# Side-chain replacements in an antibody Fv against a glucose-specific EIIA domain

The target is the PTS EIIA type-1 domain of the PTS system glucose-specific EIIA component from *Staphylococcus aureus*.

Target sequence: DPVFAQKMMGEGFGINPTEGEVVSPIAGRVDNVFPTKHAIGLKADNGLELLVHIGLDTVQLDGEGFEVLVSSGDEVNVGDPLVRFNLEFINNNAKSVISPIIITN

Starting Fv, with the heavy chain (HC) and light chain (LC) each numbered sequentially: VH: QVQLQQSGPRLVRPSQTLSLTCAISGDSVISAIYAWSWIRQSPSRGLEWLGRTGTILDSSNDYAVSVKSRITVNPDTSRNQFTLQLNSVTPEDTALYYCARDARYSPSLPGAFDYWGQGTLVTVSS VL: QSALTQPASVSGSPGQSITISCTGTSSDIGRYDYVSWYQQHPDKAPKVLLYEVSKRPSGVSSRFSGSKSGNTASLTISGLQAEDQADYHCSSYRGYTHLVFGGGTKLTVL

Predicted starting complex, target first:
Amino acid sequence: DPVFAQKMMGEGFGINPTEGEVVSPIAGRVDNVFPTKHAIGLKADNGLELLVHIGLDTVQLDGEGFEVLVSSGDEVNVGDPLVRFNLEFINNNAKSVISPIIITN
Amino acid sequence: QVQLQQSGPRLVRPSQTLSLTCAISGDSVISAIYAWSWIRQSPSRGLEWLGRTGTILDSSNDYAVSVKSRITVNPDTSRNQFTLQLNSVTPEDTALYYCARDARYSPSLPGAFDYWGQGTLVTVSS
Amino acid sequence: QSALTQPASVSGSPGQSITISCTGTSSDIGRYDYVSWYQQHPDKAPKVLLYEVSKRPSGVSSRFSGSKSGNTASLTISGLQAEDQADYHCSSYRGYTHLVFGGGTKLTVL
């Protein structure tokens, strides 16, 4: 049931958070925070554009269970918290907590 | 360049199934960041979004309430295309049908339809 | 019907500015910043003019601008030109995955 990313995500990878927190994989800037709070767009200092999608099939939660810790335009470093979420809630109400990181450019 | 090429019949009799195909070049029908939608246009209702494929990230297809009981949208990876099936059509389904790429998670045009097919005018009549 | 409401037609003279409104509800325009605007010339597919309320894709003139207040989004076209004569459509997410369109506005340049 957890989807480990490489073959299923194309140009990206997945993380399996053991705590209810997803952190930035890069140093760069927050491009946007999706209004349903399940995904965040980032632009790395090297120009790579990334989508951090928390869990799978999580758009349907319409923001429930998510607490976004950043805003568009914020600078971030590797390891800076982006989103806290209720791990149990996501596991019970969505397909997976495995959180893909997709290169979008 | 991404191009969407539509095919399908222009005349469908009432109660039959309307089937249209949208072939994709320059992109893949299976995507993490793009979904694929059908939209129709009529003088009385204007543009009307009908439904969309899921993505790898959010895998359920989504369908407009107005047609939910009659519609299926299916990707076909072997031919890199997606289809519309609309069952039990009536003259009210007469419209110009478009396929379009839904830039769900694209950083360039999130939430918009950035590429459209050429349109197929479908008449539902005896 | 809960489609987005646009005026059926607007008109203006070359060089003037015009504004086209798109009114929805607290469950679509009022909830999400995923409002898009499309320009459609006769016998052509729609082409995106604005996304995320006010952002312009590459190649779209800065004469097109967008805004939103409450449940109403607006497209403003400044420096009106003859080639701006077209139909204009707004769209918004409604709910977390569904989309709705406005009824469309015919712009006539006099």

All structures and effects described here come from computational prediction, and none has been confirmed by experiment.

## HC F113L and LC Y96F

HC F113, in CDR-H3, has no lasting contact with the target, whereas LC Y96, in CDR-L3, lies against target V59, Q60 and D62. The predicted effect of replacing both is neutral, so the starting design remains the parent, the best design so far and the basis of the next mutant. HC L113 stays out of contact, while LC F96 turns toward target F34, P35 and T36 and keeps V59. The ring appears to trade one resting place for a comparable one.

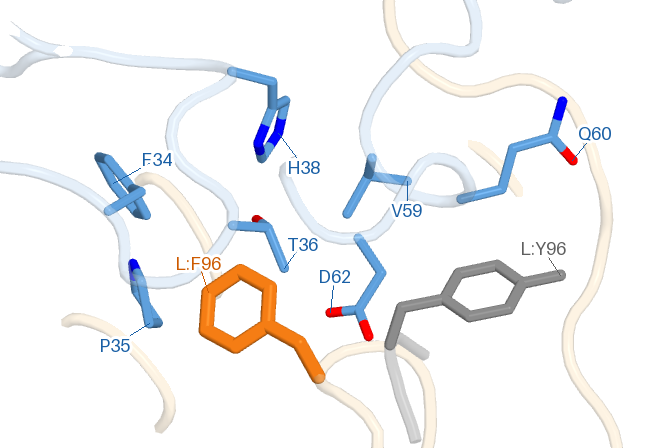
LC Y96F near target F34, P35, V59 and D62, with the old side chain in gray, the new one in orange and target residues in blue. Only one of the repeated predictions is pictured each time, with dashes for its possible hydrogen bonds; only those that persist from model to model count as bonds in the text.

## LC Y96L and LC T97F

This mutant moves the aromatic ring one position along CDR-L3, where LC Y96 and T97 both touch target V59. It is predicted to bind slightly worse and is set aside. LC L96 retains target Q60 and D62, and LC F97 covers P35, T36 and V59. However, HC D58 loses its hydrogen bonds to the target backbone at T58 and V59, which may outweigh the new packing.

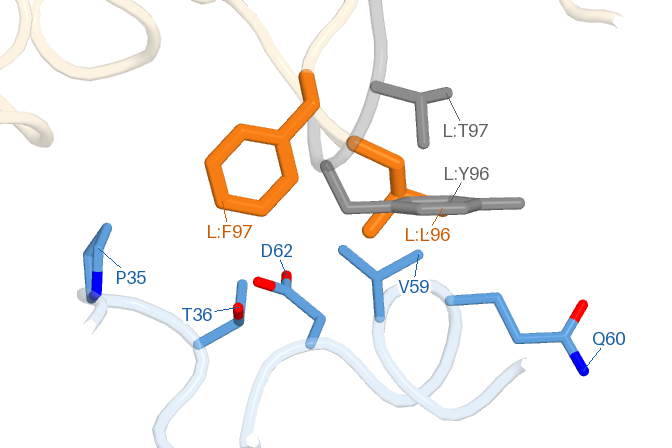
LC Y96L and T97F beside target P35, T36, V59, Q60 and D62.

## LC R94A and LC Y96F

LC R94, a CDR-L3 residue without a stable target contact, is shortened, and LC Y96 again gives up its hydroxyl beside target V59, Q60 and D62. Predicted binding is essentially unchanged, and the parent stands. LC F96 again shifts toward target F34, P35 and T36, and LC A94 makes no contact, suggesting that the arginine contributes little.

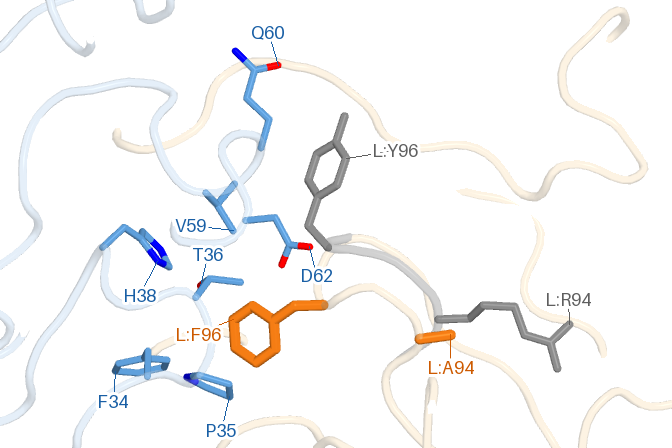
LC Y96F and R94A, shown with target F34, P35, T36 and V59.

## HC D58K and HC Y105M

In CDR-H2, HC D58 hydrogen-bonds to target H53 and the backbone of T58 and V59, despite lying near the acidic D57. In CDR-H3, HC Y105 sits among target F34, H38, L51 and H53 and hydrogen-bonds to both histidines. The predicted effect is negative, and neither replacement is kept. HC K58 touches only target V59, while HC M105 preserves packing with F34, H38 and L51 but forms no hydrogen bonds. Relieving the charge repulsion apparently cannot offset the lost interactions, although the cost cannot be divided between the two sites.

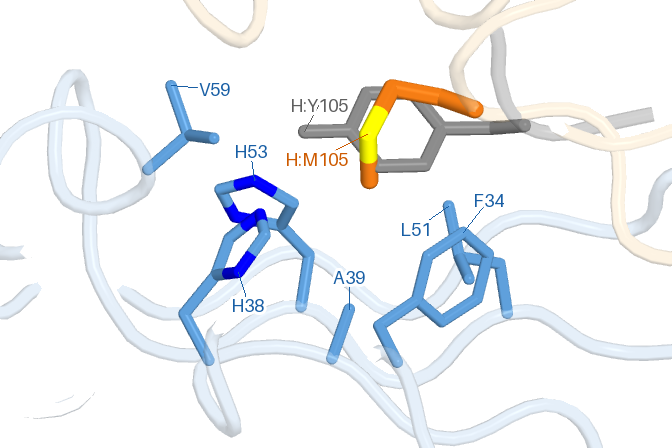
HC Y105M among target F34, H38, L51 and H53.

## HC I56M and HC R104Y

HC I56, in CDR-H2, rests on target M8, and HC R104, in CDR-H3, only grazes target F34 and V59. The mutant is predicted to bind about as well as the parent, which is retained. HC Y104 packs against target F34 and V59 and hydrogen-bonds to T36, but HC M56 leaves the interface, and contacts from CDR-H1 to target I102 and T104 lapse. The gains and losses may cancel.

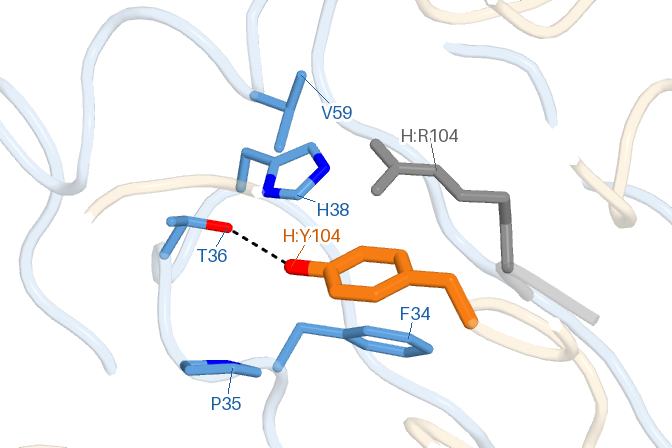
HC R104Y facing target F34, T36 and V59.

## HC A32V and LC Y96S

Valine enlarges HC A32, which touches target I102 from CDR-H1, and serine removes the LC Y96 ring from target V59, Q60 and D62. This pair is predicted to bind worse and is dropped. HC V32 adds contacts with target F4 and K7, while LC S96 hydrogen-bonds to the backbone of target V59 and still touches D62. A small polar group is plausibly a poor substitute for the broad ring, though the valine may share responsibility.

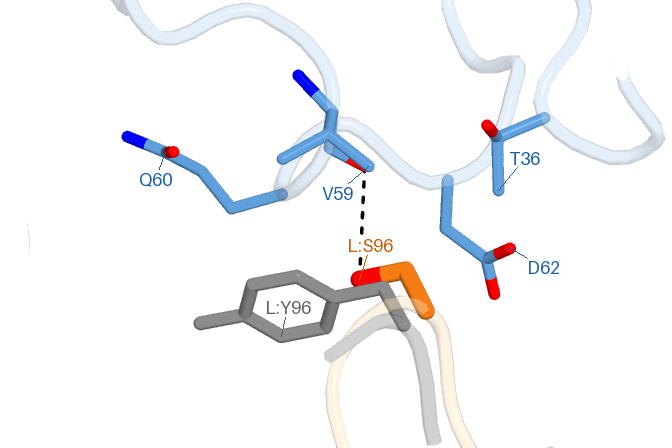
LC Y96S next to target T36, V59, Q60 and D62.

## HC S59K, LC R31N and LC Y96K

HC S59, in CDR-H2, hydrogen-bonds to target D57 through both side chain and backbone. LC R31, in CDR-L1, forms a salt bridge with target D62, which LC Y96 also touches. Together the replacements have a negative predicted effect and are discarded. HC K59 keeps only the backbone bond and brings its positive charge close to target K95. LC N31 loses the salt bridge, and LC K96 touches only target D62. Repulsion, lost polar contacts and the missing ring could each contribute.

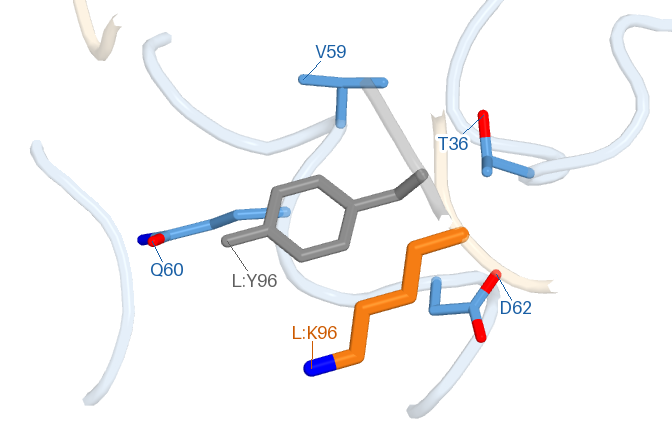
LC Y96K with target T36, V59, Q60 and D62.

## HC I56F and HC D58L

Two hydrophobic residues enter CDR-H2, replacing HC I56, which touches target M8, and HC D58, which bonds to target H53, T58 and V59. The mutant is predicted to bind far worse and is rejected. HC F56 spreads over target A5, M8, M9, L56 and P100, but HC L58 cannot make the aspartate's hydrogen bonds. HC Y105 also loses its packing with target F34 and its bond to H38. As with HC D58K, the result suggests that this polar site needs a hydrogen-bond acceptor, although the bulky phenylalanine may itself disturb the fit.

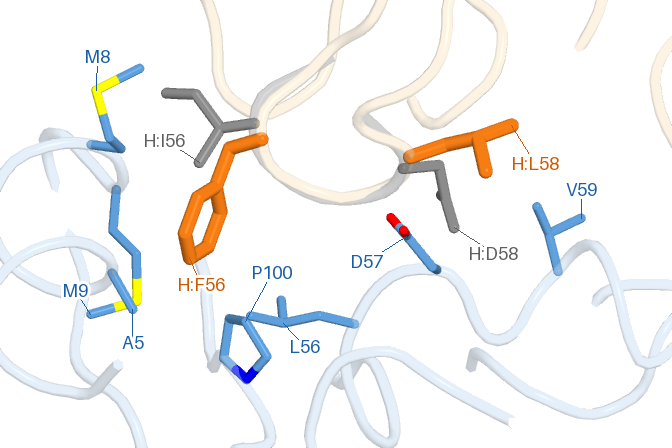
HC I56F and D58L amid target M8, M9, L56, D57, V59 and P100.

## HC P107S and LC I29V

HC P107, in CDR-H3, lies against target E49 and T104, while LC I29, in CDR-L1, has no regular partner on the target. No appreciable change in binding is predicted, so the parent stays. HC S107 hydrogen-bonds to both of the proline's partners, and LC V29 remains out of contact. The new bonds may do little more than replace bonds to water.

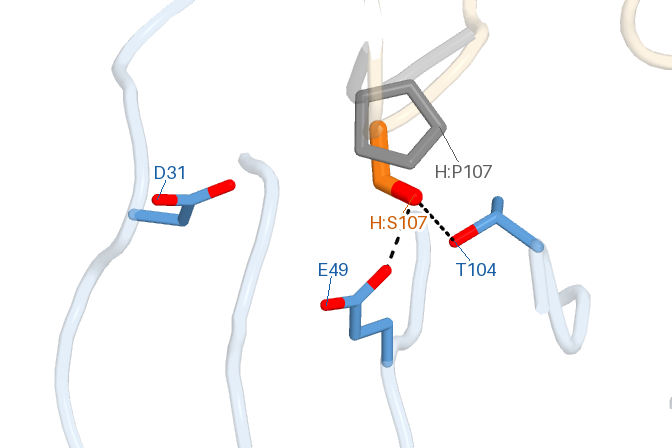
HC P107S near target D31, E49 and T104.

## LC Y32H and LC Y96R

LC Y32, in CDR-L1, touches target P35 and hydrogen-bonds to D62, and LC Y96 covers target V59, Q60 and D62. Exchanging these tyrosines has a negative predicted effect, and both are retained. LC H32 keeps only target P35, while LC R96 leaves V59, reaches T36 and bonds to the Q60 backbone. The salt bridge from LC R31 to target D62 also disappears. Its loss and that of the ring at LC 96 are both plausible causes.

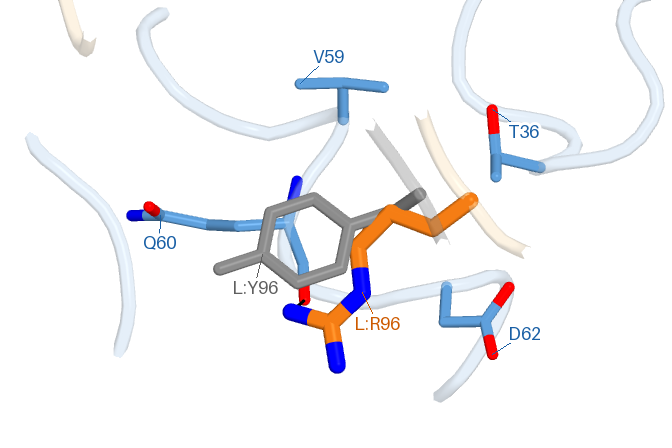
LC Y96R alongside target T36, V59, Q60 and D62.

## HC I56P, LC R94A and LC Y96F

Proline replaces HC I56 at target M8, accompanied by the earlier CDR-L3 pair at the noncontacting LC R94 and at LC Y96 over target V59. The predicted effect is negligible, and nothing is carried forward. HC P56 touches target F4 and M8, and LC F96 now keeps the tyrosine's contacts. HC Y105 loses its bonds to both target histidines, while HC A32 gains a backbone bond to target M8. The histidine bonds may therefore be dispensable, or compensated here.

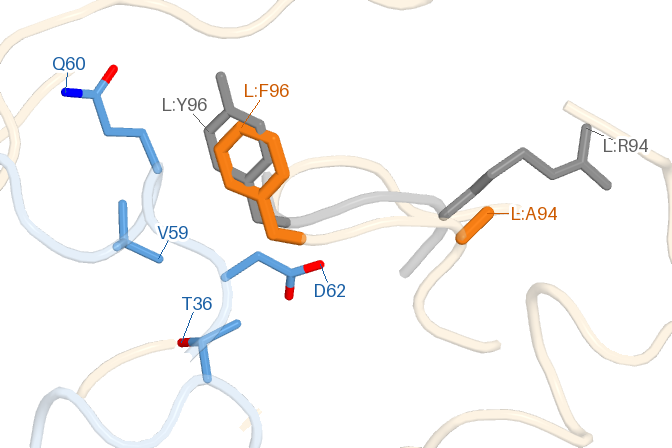
LC Y96F and R94A, drawn with target T36, V59, Q60 and D62.

## HC A32L and HC R104V

HC A32 contacts target I102, and HC R104 lightly brushes target F34 and V59. With leucine and valine in their places, predicted binding stays level and the parent is kept. HC L32 additionally reaches target E11, while HC V104 just skims F34. Both positions seem to tolerate an aliphatic side chain without a clear benefit in this setting.

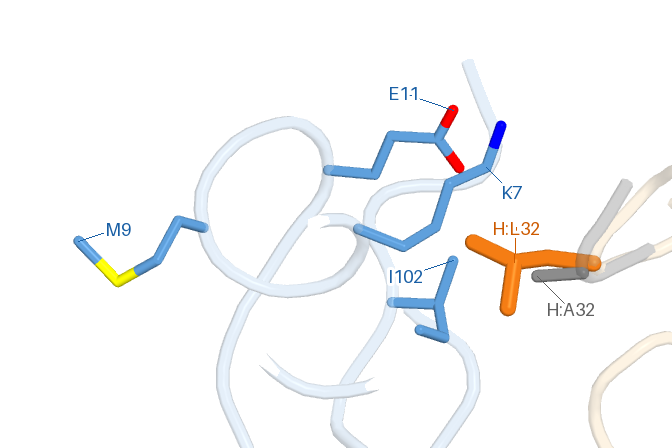
HC A32L near target K7, M9, E11 and I102.

## LC Y32M and LC E52Q

LC Y32 engages target P35 and D62, whereas LC E52, in CDR-L2, scarcely reaches target N32. The mutant is predicted to bind neither better nor worse and is not adopted. LC M32 preserves the packing against target P35 but not the bond to D62, and LC Q52 remains marginal. The tyrosine's hydrogen bond thus appears to matter little.

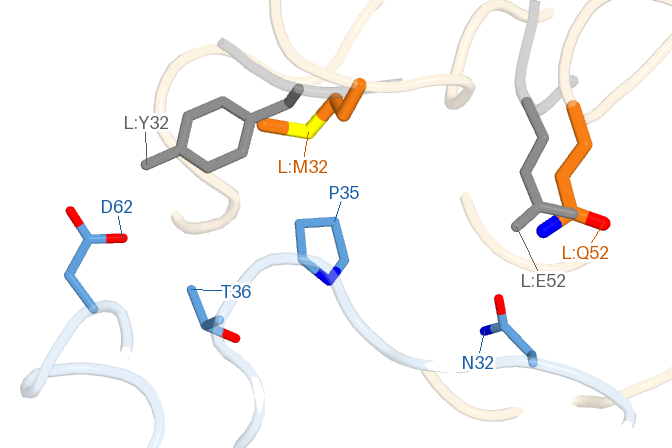
LC Y32M and E52Q with target N32, P35, T36 and D62.

## HC S59Y and LC Y34I

HC S59 hydrogen-bonds to target D57, and LC Y34, in CDR-L1, leans on target F34 and P35. A slightly negative effect is predicted, leaving the parent in place. HC Y59 keeps the backbone bond but exchanges the side-chain bond for packing against target L56 and K95. LC I34 retains only a faint contact with target P35. Either the lost bond or the reduced LC packing could account for the small decline.

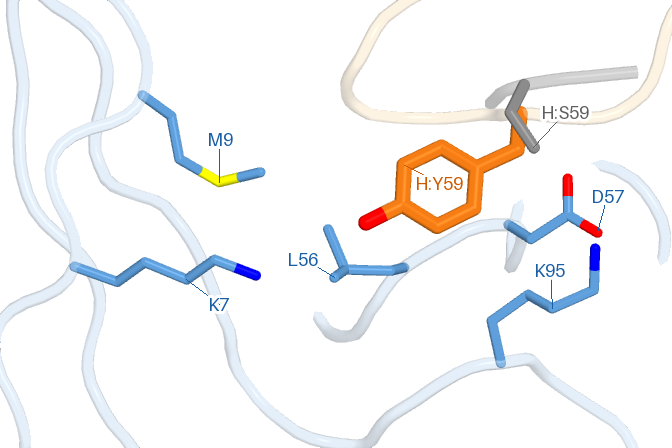
HC S59Y beside target L56, D57 and K95.

## HC P110R and LC Y96F

HC P110, in CDR-H3, makes no sustained target contact, while LC Y96 lies over target V59, Q60 and D62. This mutant is predicted to bind better and becomes the parent. HC R110 forms a salt bridge with target D31 and packs along N32 and F34, and LC F96 settles against target F34, P35, T36, H38 and V59. Because earlier mutants containing LC Y96F are neutral, the long, charged arginine reaching an acidic strand residue is the likelier explanation, though it is not tested alone.

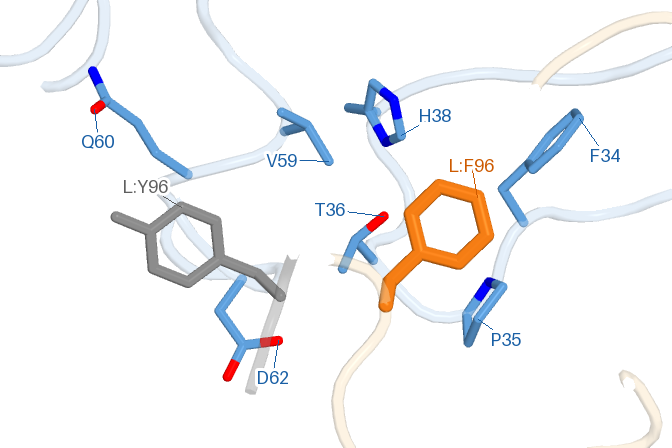
LC Y96F among target F34, P35, T36, H38 and V59.

## HC P107S and LC F96Y

In the new parent, serine replaces HC P107 at target E49 and T104, and tyrosine returns to LC 96, where phenylalanine covers the patch around target F34. The predicted effect is neutral, so neither is kept. HC S107 hydrogen-bonds to target E49 and the T104 backbone, while LC Y96 swings back toward target Q60 and D62. Either ring seems to serve, which supports the inference that HC R110 underlies the preceding gain.

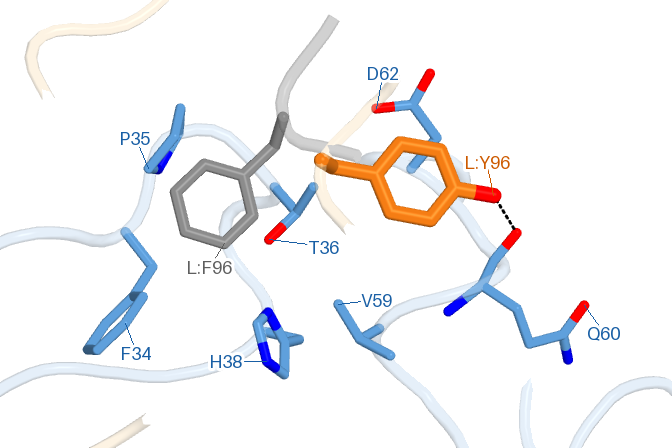
LC F96Y near target F34, T36, V59, Q60 and D62.

## HC R104V and LC H98S

HC R104 has only glancing contact with target F34 and V59, and LC H98, in CDR-L3, has no persistent contact. The predicted effect is slightly positive, and both replacements pass into the parent. HC V104 still grazes target F34, and LC S98 stays clear of the target, so the contacts do not explain the gain. HC R104V also appears in an earlier neutral mutant, so it cannot be assumed to help by itself.

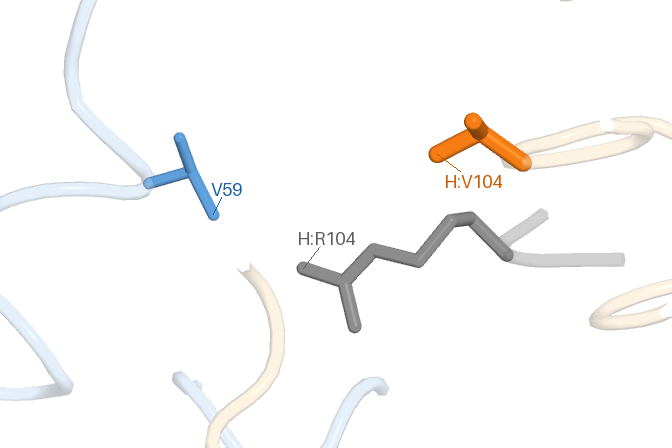
HC R104V and target V59.

## HC F113L and LC R94A

Neither HC F113 nor LC R94 holds a steady contact with the target. Making both smaller leaves predicted binding much the same, and the parent is unchanged. The new residues also stay off the target, and LC F96 loses its contact with target P35 at no evident cost.

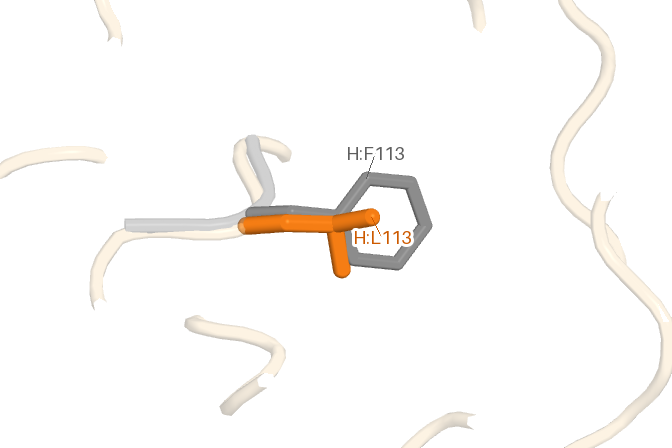
HC F113L, with no target residue close enough to be drawn.

## HC F113L, LC Y93F and LC G95S

HC F113L is now combined with replacements of LC Y93 and G95 in CDR-L3, all at positions without consistent target contact. The mutant is predicted to bind slightly better, and all three replacements are kept. None of the new residues engages the target, so direct contacts offer no explanation. A subtle change in loop shape is possible, but no single replacement can be credited.

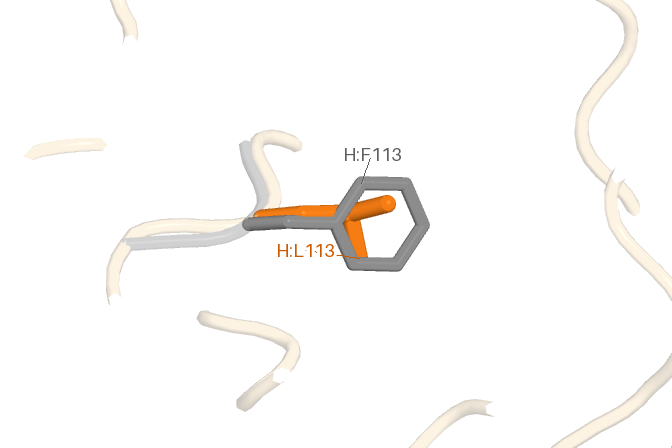
The site of HC F113L, with no target residue within drawing range.

## The final design

This last mutant is the best overall. It carries HC R104V, P110R and F113L together with LC Y93F, G95S, Y96F and H98S. It is predicted to bind far better than the starting Fv, and its interface is modelled with confidence.

Final sequence: VH: QVQLQQSGPRLVRPSQTLSLTCAISGDSVISAIYAWSWIRQSPSRGLEWLGRTGTILDSSNDYAVSVKSRITVNPDTSRNQFTLQLNSVTPEDTALYYCARDAVYSPSLRGALDYWGQGTLVTVSS VL: QSALTQPASVSGSPGQSITISCTGTSSDIGRYDYVSWYQQHPDKAPKVLLYEVSKRPSGVSSRFSGSKSGNTASLTISGLQAEDQADYHCSSFRSFTSLVFGGGTKLTVL

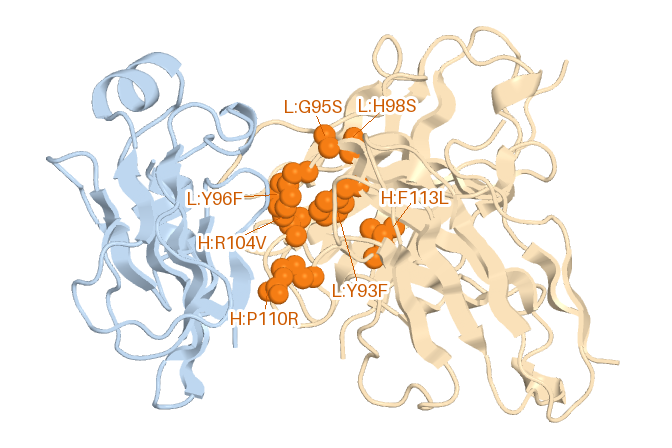
The whole final complex, with the target in pale blue, the Fv in pale orange and side chains that differ from the start as orange spheres.

## What the predictions favor

The predictions favor an interface carried by CDR-H2, CDR-H3 and an aromatic residue in CDR-L3. In CDR-H2, hydrophobic HC L57 lies against target H53 and P100 and pairs with the D57 backbone. Short polar side chains follow it, with HC D58 bonding to target H53 and the T58 and V59 backbone, and HC S59 to target D57. In CDR-H3, the favored arrangement places aromatic HC Y105 among target F34, H38, L51 and H53, and arginine at HC 110 opposite target D31. At LC 96, either phenylalanine or tyrosine suits the surface around target V59, while LC Y32 and Y34 cover target P35. The final design lacks the starting contacts with target D62, so these appear optional.

The predictions argue against lysine or leucine at HC 58, lysine or tyrosine at HC 59, methionine at HC 105 and nonaromatic residues at LC 96, although each of these is seen only in combination with other replacements. Added contacts from HC 32, 56, 104 or 107 bring no clear predicted benefit. The favored approach is to preserve the polar contacts of CDR-H2 and the rings at HC 105 and LC 96, and to extend a positive charge toward target D31.